Student: The target is a HypC/HybG/HupF family hydrogenase formation chaperone from unclassified Candidatus Omnitrophota, and the binder is an antibody Fv.

Target sequence: MCLGIPMKVRKINGDFAEVESGRLLRTINIQMLSGLKTGDYVLVHVGFAIQKVDPQRAKETLRLVDEPRTF

Starting design: VH: EVKLVESGPELKKPGETVKISCKASGFIFTEYLMNWVKQAPGKGLKWMGWILPVLGLPTYADDFKGRFAFSLETSASTAYLQINNLKNEDTATYFCARMGSPSDPRPYWGQGTTLTVSS VL: DIVMTQAPATLSVTPGDRVSLSCRASQSIRNRLYWYQQKSHESPRLLLKYASQPISGIPSRFSGSGSGSDFTLTINSVEPEDVGMYYCQNSYSNSRTFGGGTKLEIK

A model of the two together, with the target as the first chain:
């Protein structure tokens, strides 16, 4: 089950990136976004980064979901 | 094996509509963007845009915002290019293409669909 | 959209020649550039990704260089089968524009 949590870009490799949210590390397709950099936050849907998220809003969202997670 | 098979040649008149298909096999259709590329006779490749299969979300290059529509039939692993109100300058070969992945960096291209628009 | 400009438009060469094809982007695309070859009546074939990384099965005579906005495809010793069109493509942004192409032909 996807919670729609913003994920942080850790490493970019061409058309793909490693992203993280808490304990989750995933490789995702970043072809839809321009100018993505390490440290950016993105919304991920079914293996694709679909939108960059404002860092302040991303951190606020992550703070609100700092409770135990469910899948 | 990865394959993209496009529909056959089309002969049309100005003002008509055409719908070109691209059937995919050998990979998980929803995991890759499907690109469309135009090549007019004797001319270079022009990227038309792509569609994100999982959302049905198209992106069009600037020159192709208007009469062009990308769509999908996910259950048939098929992408479509529709061109409305056809013009003579739409005469071209239209390719579909799947981009590469980390494990297979090669893009795969359809064989091209030739469209002739003549009065 | 990012504009990709290729030069020369046509390159007439003798087999064995070392040739260079130019591609320039209208803004920095880092190393996010693809090079394609298209022979007559065929679909494009990817030669190099990310400006300089060879694709498996591509002859070693093809090499790429450059970053930012200026890129070069080099064919170290042209073979007759290399006749065709060569395109660069931006892979940096969600607008994947091609250059206008360079035609390689044998004198």
């Amino acid at each position: 089950m996807c919670l729609g949590i913003p994920m942080k870009v850790r490493k970019i490799n061409g058309d793909f990136a490693e992203v993280e949210s808490g304990r989750l590390l995933r490789t995702i397709n970043i072809q839809m976004l321009s100018g993505l950099k390490t440290g950016d936050y993105v919304l991920v849907h079914v293996g694709f980064a679909i939108q960059k998220v404002d860092p302040q809003r991303a951190k606020e969202t992550l703070r609100l979901v700092d409770e135990p997670r469910t899948f | 094996e990865v394959k993209l098979v496009e529909s056959g040649p089309e002969l049309k008149k100005p003002g008509e509509t055409v719908k070109i298909s691209c059937k995919a096999s050998g990979f998980i259709f929803t995991e890759y963007l499907m690109n469309w590329v135009k090549q007019a006779p004797g001319k270079g490749l022009k990227w038309m845009g792509w569609i994100l299969p999982v959302l049905g979300l198209p992106t069009y290059a600037d020159d192709f915002k208007g009469r062009f529509a990308f769509s999908l039939e996910t259950s048939a692993s098929t992408a479509y290019l529709q061109i409305n109100n056809l013009k003579n300058e739409d005469t071209a070969t239209y390719f579909c293409a799947r981009m590469g992945s980390p494990s297979d960096p090669r893009p795969y291209w359809g064989q091209g669909t030739t469209l002739t628009v003549s009065s | 959209d990012i504009v990709m400009t290729q030069a020369p438009a046509t390159l007439s060469v003798t087999p064995g020649d070392r040739v260079s094809l130019s591609c320039r982007a209208s803004q920095s695309i880092r190393n996010r550039l693809y090079w394609y070859q298209q022979k007559s009546h065929e679909s494009p074939r990817l030669l190099l990704k990310y400006a300089s990384q060879p694709i498996s099965g591509i002859p070693s005579r093809f090499s790429g260089s450059g970053s930012g906005s200026d890129f070069t495809l080099t064919i170290n010793s042209v073979e007759p089968e290399d006749v065709g069109m060569y395109y660069c493509q931006n892979s940096y942004s969600n607008s994947r524009t091609f250059g206008g192409g360079t035609k390689l032909e044998i004198k």

How does the antibody sit?

Tutor: Every structure and binding outcome here is a computed prediction, not a measurement. Numbering runs sequentially along each chain.

Heavy-chain Leu33 and Leu52 cover target Met32 and Phe48, while Val54 and Leu55 lie against target His45. Heavy-chain Trp50 and Met99 meet target Gln31, and Pro102 meets target Phe16. The light chain is more polar: Arg32 and Arg96 form salt bridges with target Asp15, Tyr34 and Tyr50 hydrogen-bond to it, and Asn94 bonds to target Met32 and Ser34. Each variant is compared with the template, the best design so far.

Student: What does heavy-chain p.Leu55Ile with light-chain p.Arg32Pro + p.Ser91Asp do?

Tutor: Computed binding goes down, and the antibody cannot be placed reliably. Proline cannot replace Arg32's salt bridge to target Asp15, and aspartate at 91 would bring a like charge near that acid. Isoleucine also reshapes the contact with target His45. Any of these could contribute.

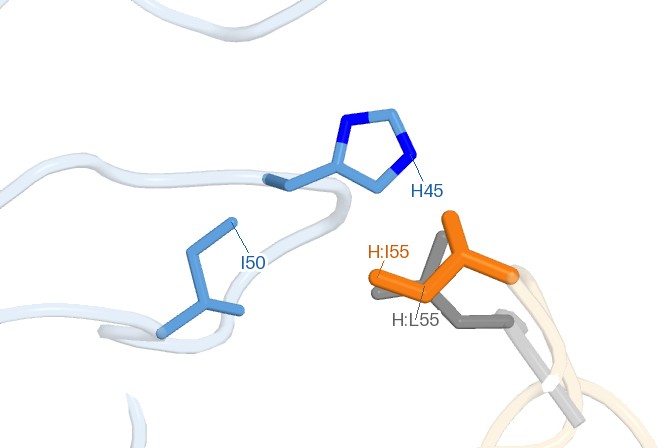
Heavy-chain p.Leu55Ile near target His45 and Ile50, with the old side chain gray, the new one orange and target residues blue. Throughout, dashed lines are the polar contacts of just the one model drawn; the text follows the consensus of the predictions, so the two can differ.

Student: And heavy-chain p.Leu33Thr with light-chain p.Arg30Thr?

Tutor: Computed binding holds level. Thr33 keeps touching target Gln31 and Phe48 and gains a hydrogen bond to Gln31, but leaves Met32. Light-chain position 30 gives up only a faint contact with target Leu36 and Lys37. The new bond may offset these losses and others at heavy-chain Leu55 and light-chain Asn94.

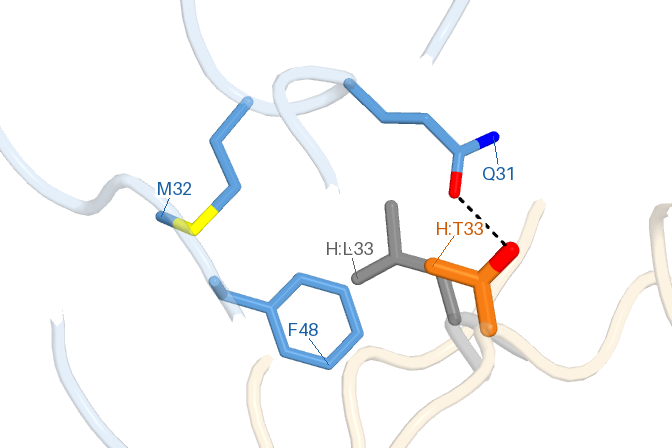
Heavy-chain p.Leu33Thr with target Gln31, Met32 and Phe48.

Student: How about heavy-chain p.Leu33Lys with light-chain p.Arg32Tyr?

Tutor: Computed binding goes down, leaving no dependable structure. Lysine would put a charge against nonpolar target Met32 and Phe48, while tyrosine removes a charge that pairs with target Asp15. Either is a plausible cost.

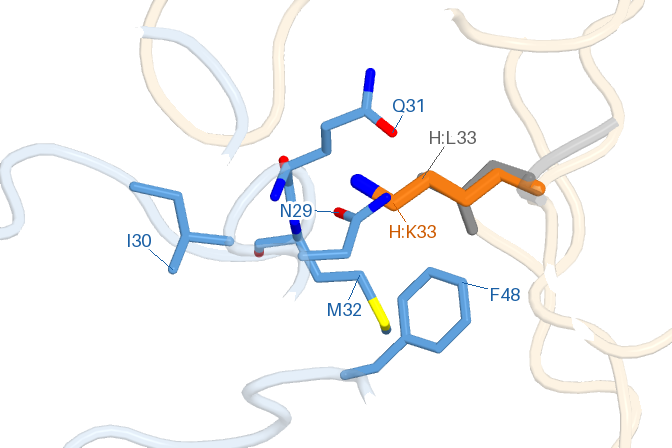
Heavy-chain p.Leu33Lys, overlaid on the earlier design's pose, with target Gln31, Met32 and Phe48.

Student: What about heavy-chain p.Leu55Arg with light-chain p.Arg30Asn + p.Ser93Gly?

Tutor: Down goes computed binding, with the placement uncertain. A long, charged arginine may fit poorly where leucine rests on target His45. The replaced light-chain residues only graze the target, though glycine could loosen its loop.

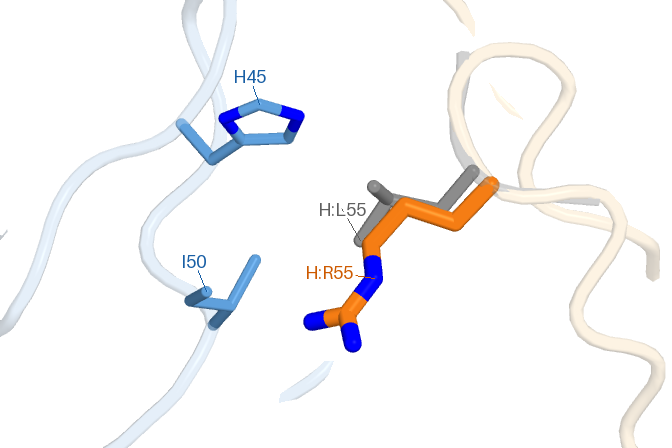
Heavy-chain p.Leu55Arg near target His45 and Ile50.

Student: Does heavy-chain p.Leu52Ile with light-chain p.Tyr92Ser make a difference?

Tutor: Computed binding goes down, and no arrangement is trustworthy. Isoleucine branches closer to the backbone than leucine, which may spoil the fit against target Met32 and Phe48. Serine also removes the ring lying on target Gly35, so the effects cannot be separated.

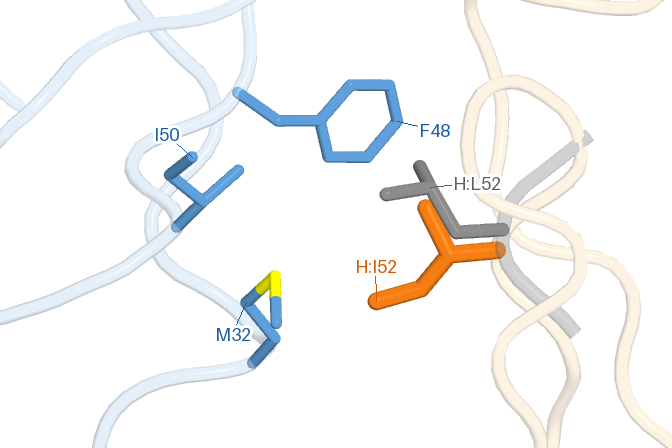
Heavy-chain p.Leu52Ile with target Met32, Phe48 and Ile50.

Student: What comes of heavy-chain p.Leu55Pro with light-chain p.Arg30Ser?

Tutor: Computed binding stays about the same. Neither new residue keeps a lasting hold on the target, and heavy-chain Val54 also lets go of target His45. Leu55's contact with that histidine therefore looks dispensable, as does light-chain Arg30.

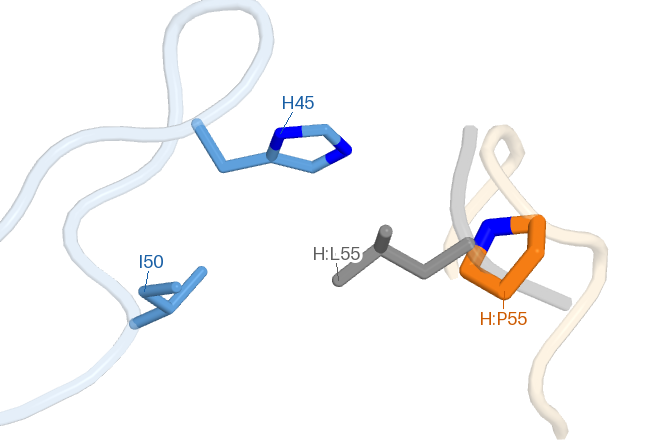
Heavy-chain p.Leu55Pro near target His45 and Ile50.

Student: And heavy-chain p.Leu55Pro with light-chain p.Arg32Gly + p.Tyr92Gly?

Tutor: There is little change in computed binding. Yet the glycines abandon Arg32's bonds to target Gly14 and Asp15 and Tyr92's contact with target Gly35, and Pro55 again leaves target His45. The contacts don't explain this tolerance. It suggests that the earlier drops involve more than simply losing those side chains.

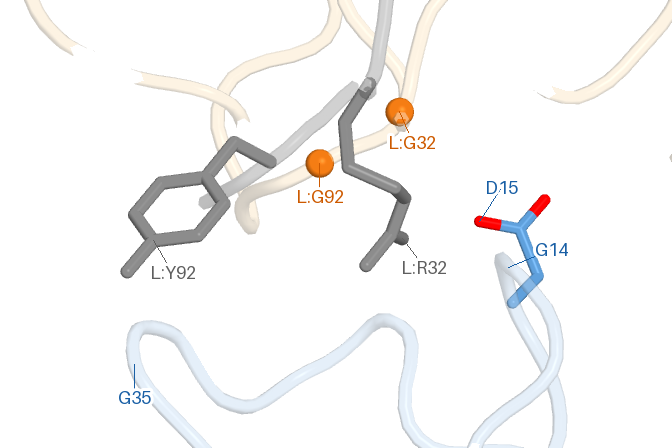
Light-chain p.Arg32Gly + p.Tyr92Gly with target Gly14, Asp15 and Gly35.

Student: How does heavy-chain p.Leu57Ile with light-chain p.Ser91Met fare?

Tutor: Computed binding is essentially unmoved. Heavy-chain position 57 trades a glancing contact with target Met32 for one with Met1. Met91 skims target Asp15 as serine does, although light-chain Tyr34 loses its hydrogen bond there. A flexible, neutral side chain seems acceptable at 91.

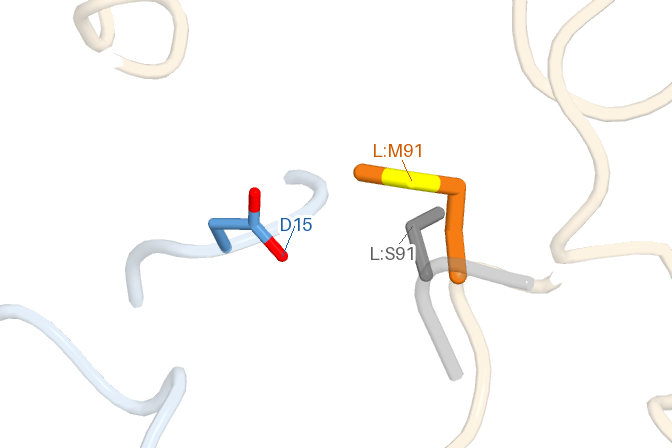
Light-chain p.Ser91Met beside target Asp15.

Student: What happens with heavy-chain p.Leu33Ile + p.Pro102Ala?

Tutor: Computed binding goes down, and the complex is poorly defined. Isoleucine would meet target Met32 and Phe48 with a different shape, without the hydroxyl that threonine offers Gln31. Alanine removes the proline ring against target Phe16 and may relax the loop. Staying nonpolar is apparently not enough.

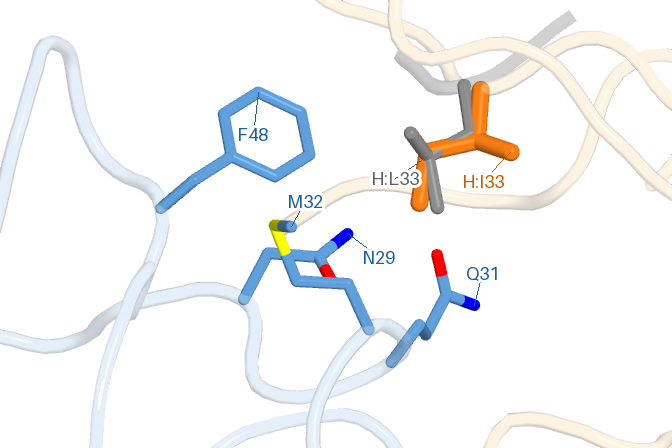
Heavy-chain p.Leu33Ile with target Gln31, Met32 and Phe48.

Student: And light-chain p.Tyr92Asn + p.Ser93Ile?

Tutor: This pair sends computed binding down, without a reliable placement. Tyr92's contact with target Gly35 can be spared in the glycine variant, so its loss alone is a weak explanation. Isoleucine may crowd the spot where Ser93 brushes target Gln31 and Ser34.

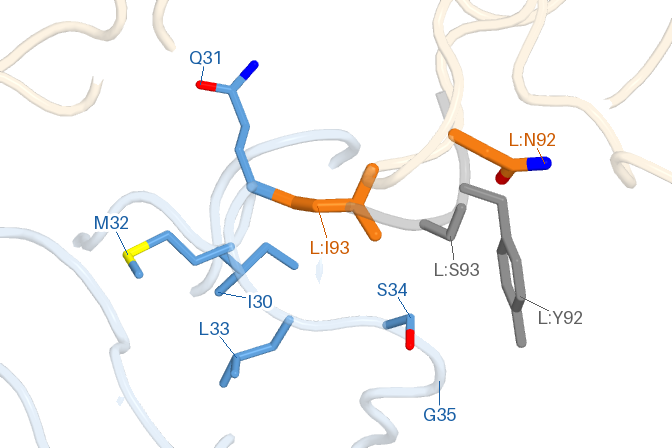
Light-chain p.Tyr92Asn + p.Ser93Ile along target Ile30 to Gly35.

Student: What about heavy-chain p.Tyr32His + p.Met99Arg?

Tutor: Computed binding goes down, and the new contacts cannot be read with confidence. Tyr32 only grazes target Phe48, whereas Met99 rests on target Gln31. Arginine there may be too bulky or too costly to bury, though the histidine could matter too.

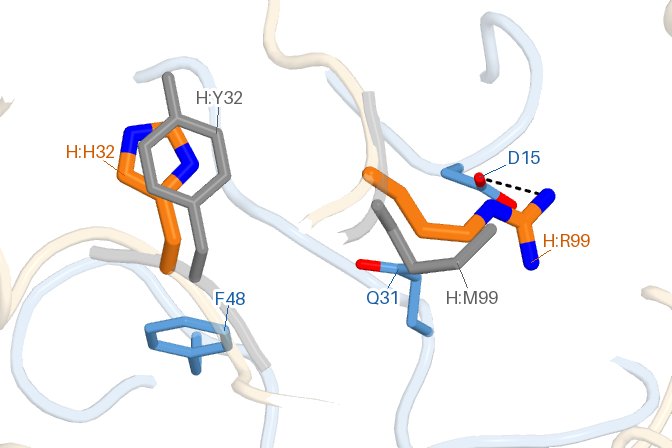
Heavy-chain p.Tyr32His + p.Met99Arg with target Asp15, Gln31 and Phe48.

Student: How does heavy-chain p.Pro102Ser with light-chain p.Arg32Tyr do?

Tutor: Computed binding again goes down, with no settled arrangement. Serine gives up the proline ring against target Phe16. Since glycine is tolerated at light-chain 32, tyrosine's problem could be a rigid ring crowding target Gly14 and Asp15, but it never appears alone.

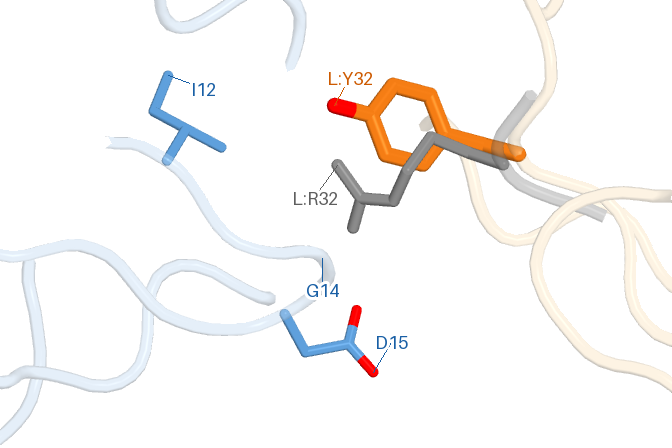
Light-chain p.Arg32Tyr near target Ile12, Gly14 and Asp15.

Student: What does heavy-chain p.Pro53Val with light-chain p.Asn94Ser give?

Tutor: Computed binding goes up, and this becomes the template. Ser94 still rests on target Met32 and keeps the backbone bond to target Ser34, but Asn94's other hydrogen bonds disappear. Heavy-chain Val54 also leaves target His45. Position 53 has no lasting target contact before or after. The contacts don't account for the gain; replacing proline may let the loop settle differently.

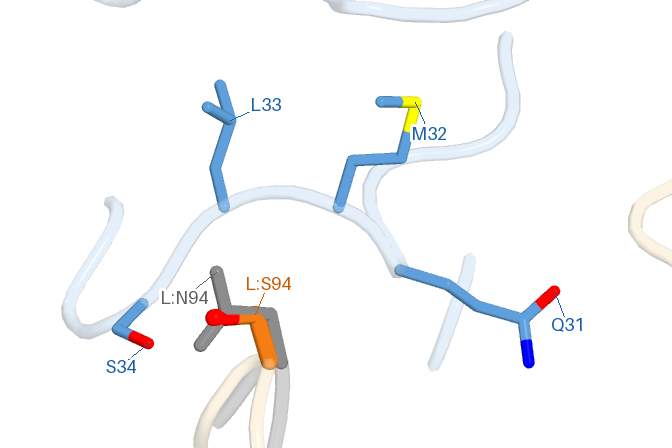
Light-chain p.Asn94Ser along target Gln31 to Ser34.

Student: And heavy-chain p.Leu57Ile with light-chain p.Ser91Phe?

Tutor: Computed binding goes down sharply, and the placement becomes unreliable. Ile57 is tolerated alongside Met91 in the earlier template, so suspicion falls on phenylalanine. Its rigid ring may not fit beside target Asp15, where methionine can bend away.

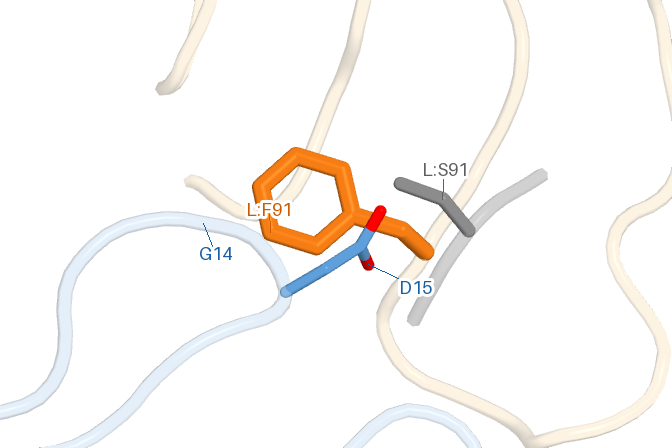
Light-chain p.Ser91Phe near target Gly14 and Asp15.

Student: What about heavy-chain p.Leu33His + p.Ser101Thr?

Tutor: Computed binding goes far down, leaving no credible structure. Histidine would press a polar ring, much larger than threonine, against target Met32 and Phe48. Ser101 only skims target Phe16, making position 33 the likelier cause, though it is not isolated.

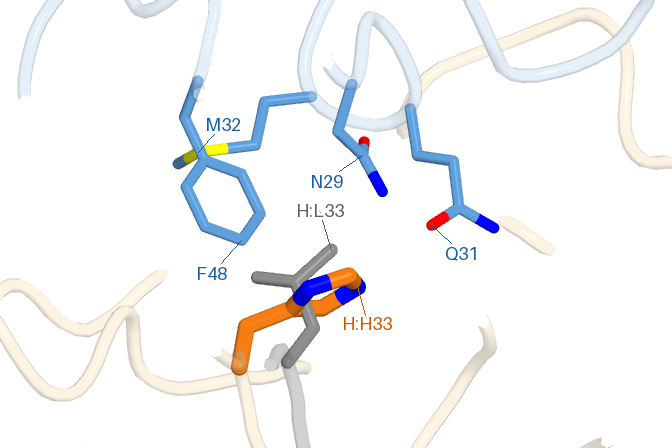
Heavy-chain p.Leu33His with target Gln31, Met32 and Phe48.

Student: And heavy-chain p.Ser101Thr with light-chain p.Tyr34Glu?

Tutor: Computed binding goes down. Thr101 brushes target Phe16 just as serine does, but Glu34 replaces a hydrogen bond to target Asp15 with a nearby negative charge. Repulsion probably outweighs a new salt bridge from light-chain Lys49 to that acid and closer contact between heavy-chain Met99 and target Gln31.

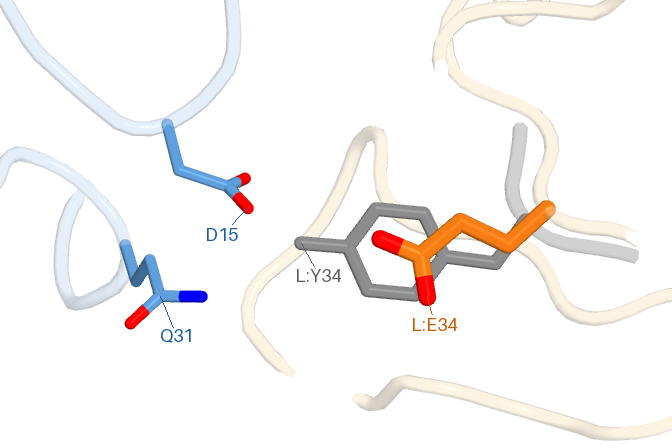
Light-chain p.Tyr34Glu with target Asp15 and Gln31.

Student: What follows from heavy-chain p.Val54Ala + p.Met99Asn + p.Pro105Leu?

Tutor: Up goes computed binding, and all three join the template. The smaller Ala54 still rests on target Val46. Asn99 lightly touches target Asn29, Gln31 and Phe48, where methionine now only grazes Gln31. Leu105 reaches target Phe16, adding nonpolar contact that proline lacks, and light-chain Ser94 gains a hydrogen bond to target Ser34. No single change can take the credit.

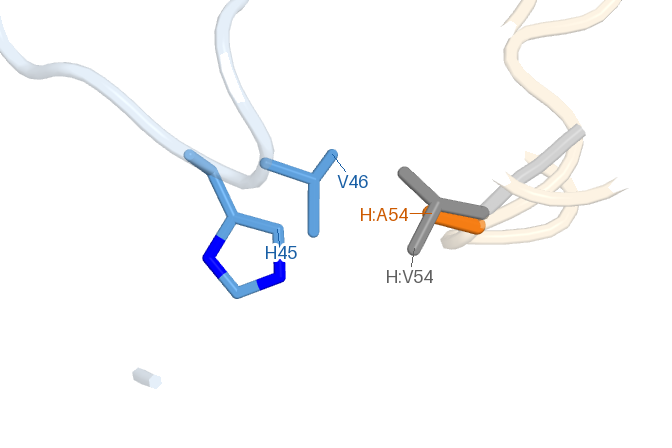
Heavy-chain p.Val54Ala near target His45 and Val46.

Student: How about heavy-chain p.Pro107Ala with light-chain p.Arg96Gln?

Tutor: Computed binding goes up, so both are kept. Gln96 surrenders the salt bridge to target Asp15 but hydrogen-bonds to target Gln31, as light-chain Tyr34 now does too. Light-chain Lys49 pairs with Asp15, and Tyr50 lies against it. This rearrangement may suit both target residues better. Heavy-chain Ala107, like the proline, stays off the target but could affect loop shape, and Leu105 loses its contact with target Phe16.

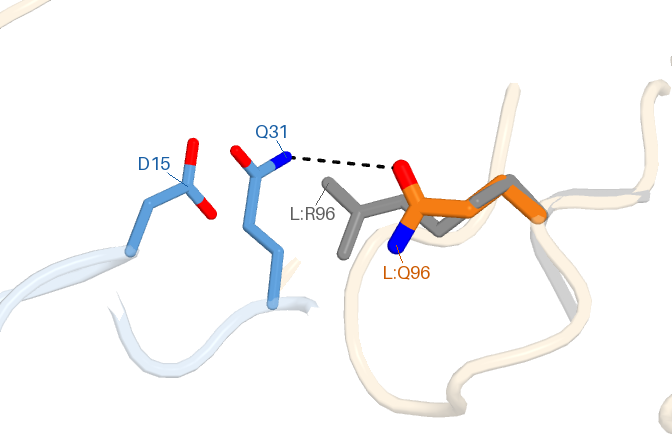
Light-chain p.Arg96Gln with target Asp15 and Gln31.

Student: Which design comes out best overall?

Tutor: That one, carrying heavy-chain p.Pro53Val + p.Val54Ala + p.Met99Asn + p.Pro105Leu + p.Pro107Ala and light-chain p.Asn94Ser + p.Arg96Gln. Its computed binding is far above the start, with moderate confidence in the interface.

Final design: VH: EVKLVESGPELKKPGETVKISCKASGFIFTEYLMNWVKQAPGKGLKWMGWILVALGLPTYADDFKGRFAFSLETSASTAYLQINNLKNEDTATYFCARNGSPSDLRAYWGQGTTLTVSS VL: DIVMTQAPATLSVTPGDRVSLSCRASQSIRNRLYWYQQKSHESPRLLLKYASQPISGIPSRFSGSGSGSDFTLTINSVEPEDVGMYYCQNSYSSSQTFGGGTKLEIK

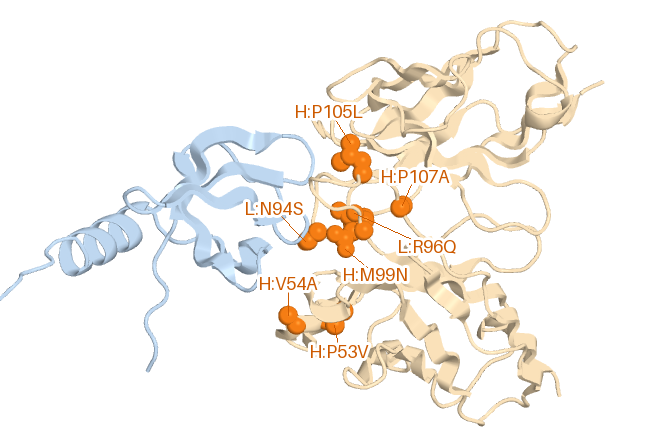
The final complex, with the target pale blue, the binder pale orange and side chains that differ from the start as orange spheres.

Student: So what does this target want from a binder?

Tutor: The predictions favor nonpolar cover for target Met32 and Phe48 from heavy-chain Leu33 and Leu52, with Trp50 against target Gln31 and Met32, and Pro102 against target Phe16. Target Asp15 suits positive charges and hydrogen-bond donors: light-chain Arg32, Lys49, Tyr34, Tyr50 and Ser91. Neutral polar partners, light-chain Gln96 and Ser94, suit target Gln31 and Ser34. Each improving variant also replaces a heavy-chain proline that lacks steady target contact, hinting that loop shape matters.

Because the changes come in groups, the cautions are inferences. The predictions disfavor acids near target Asp15, aromatic rings at light-chain 32 or 91, lysine, histidine or isoleucine at heavy-chain 33, arginine at heavy-chain 99, and replacing heavy-chain Pro102.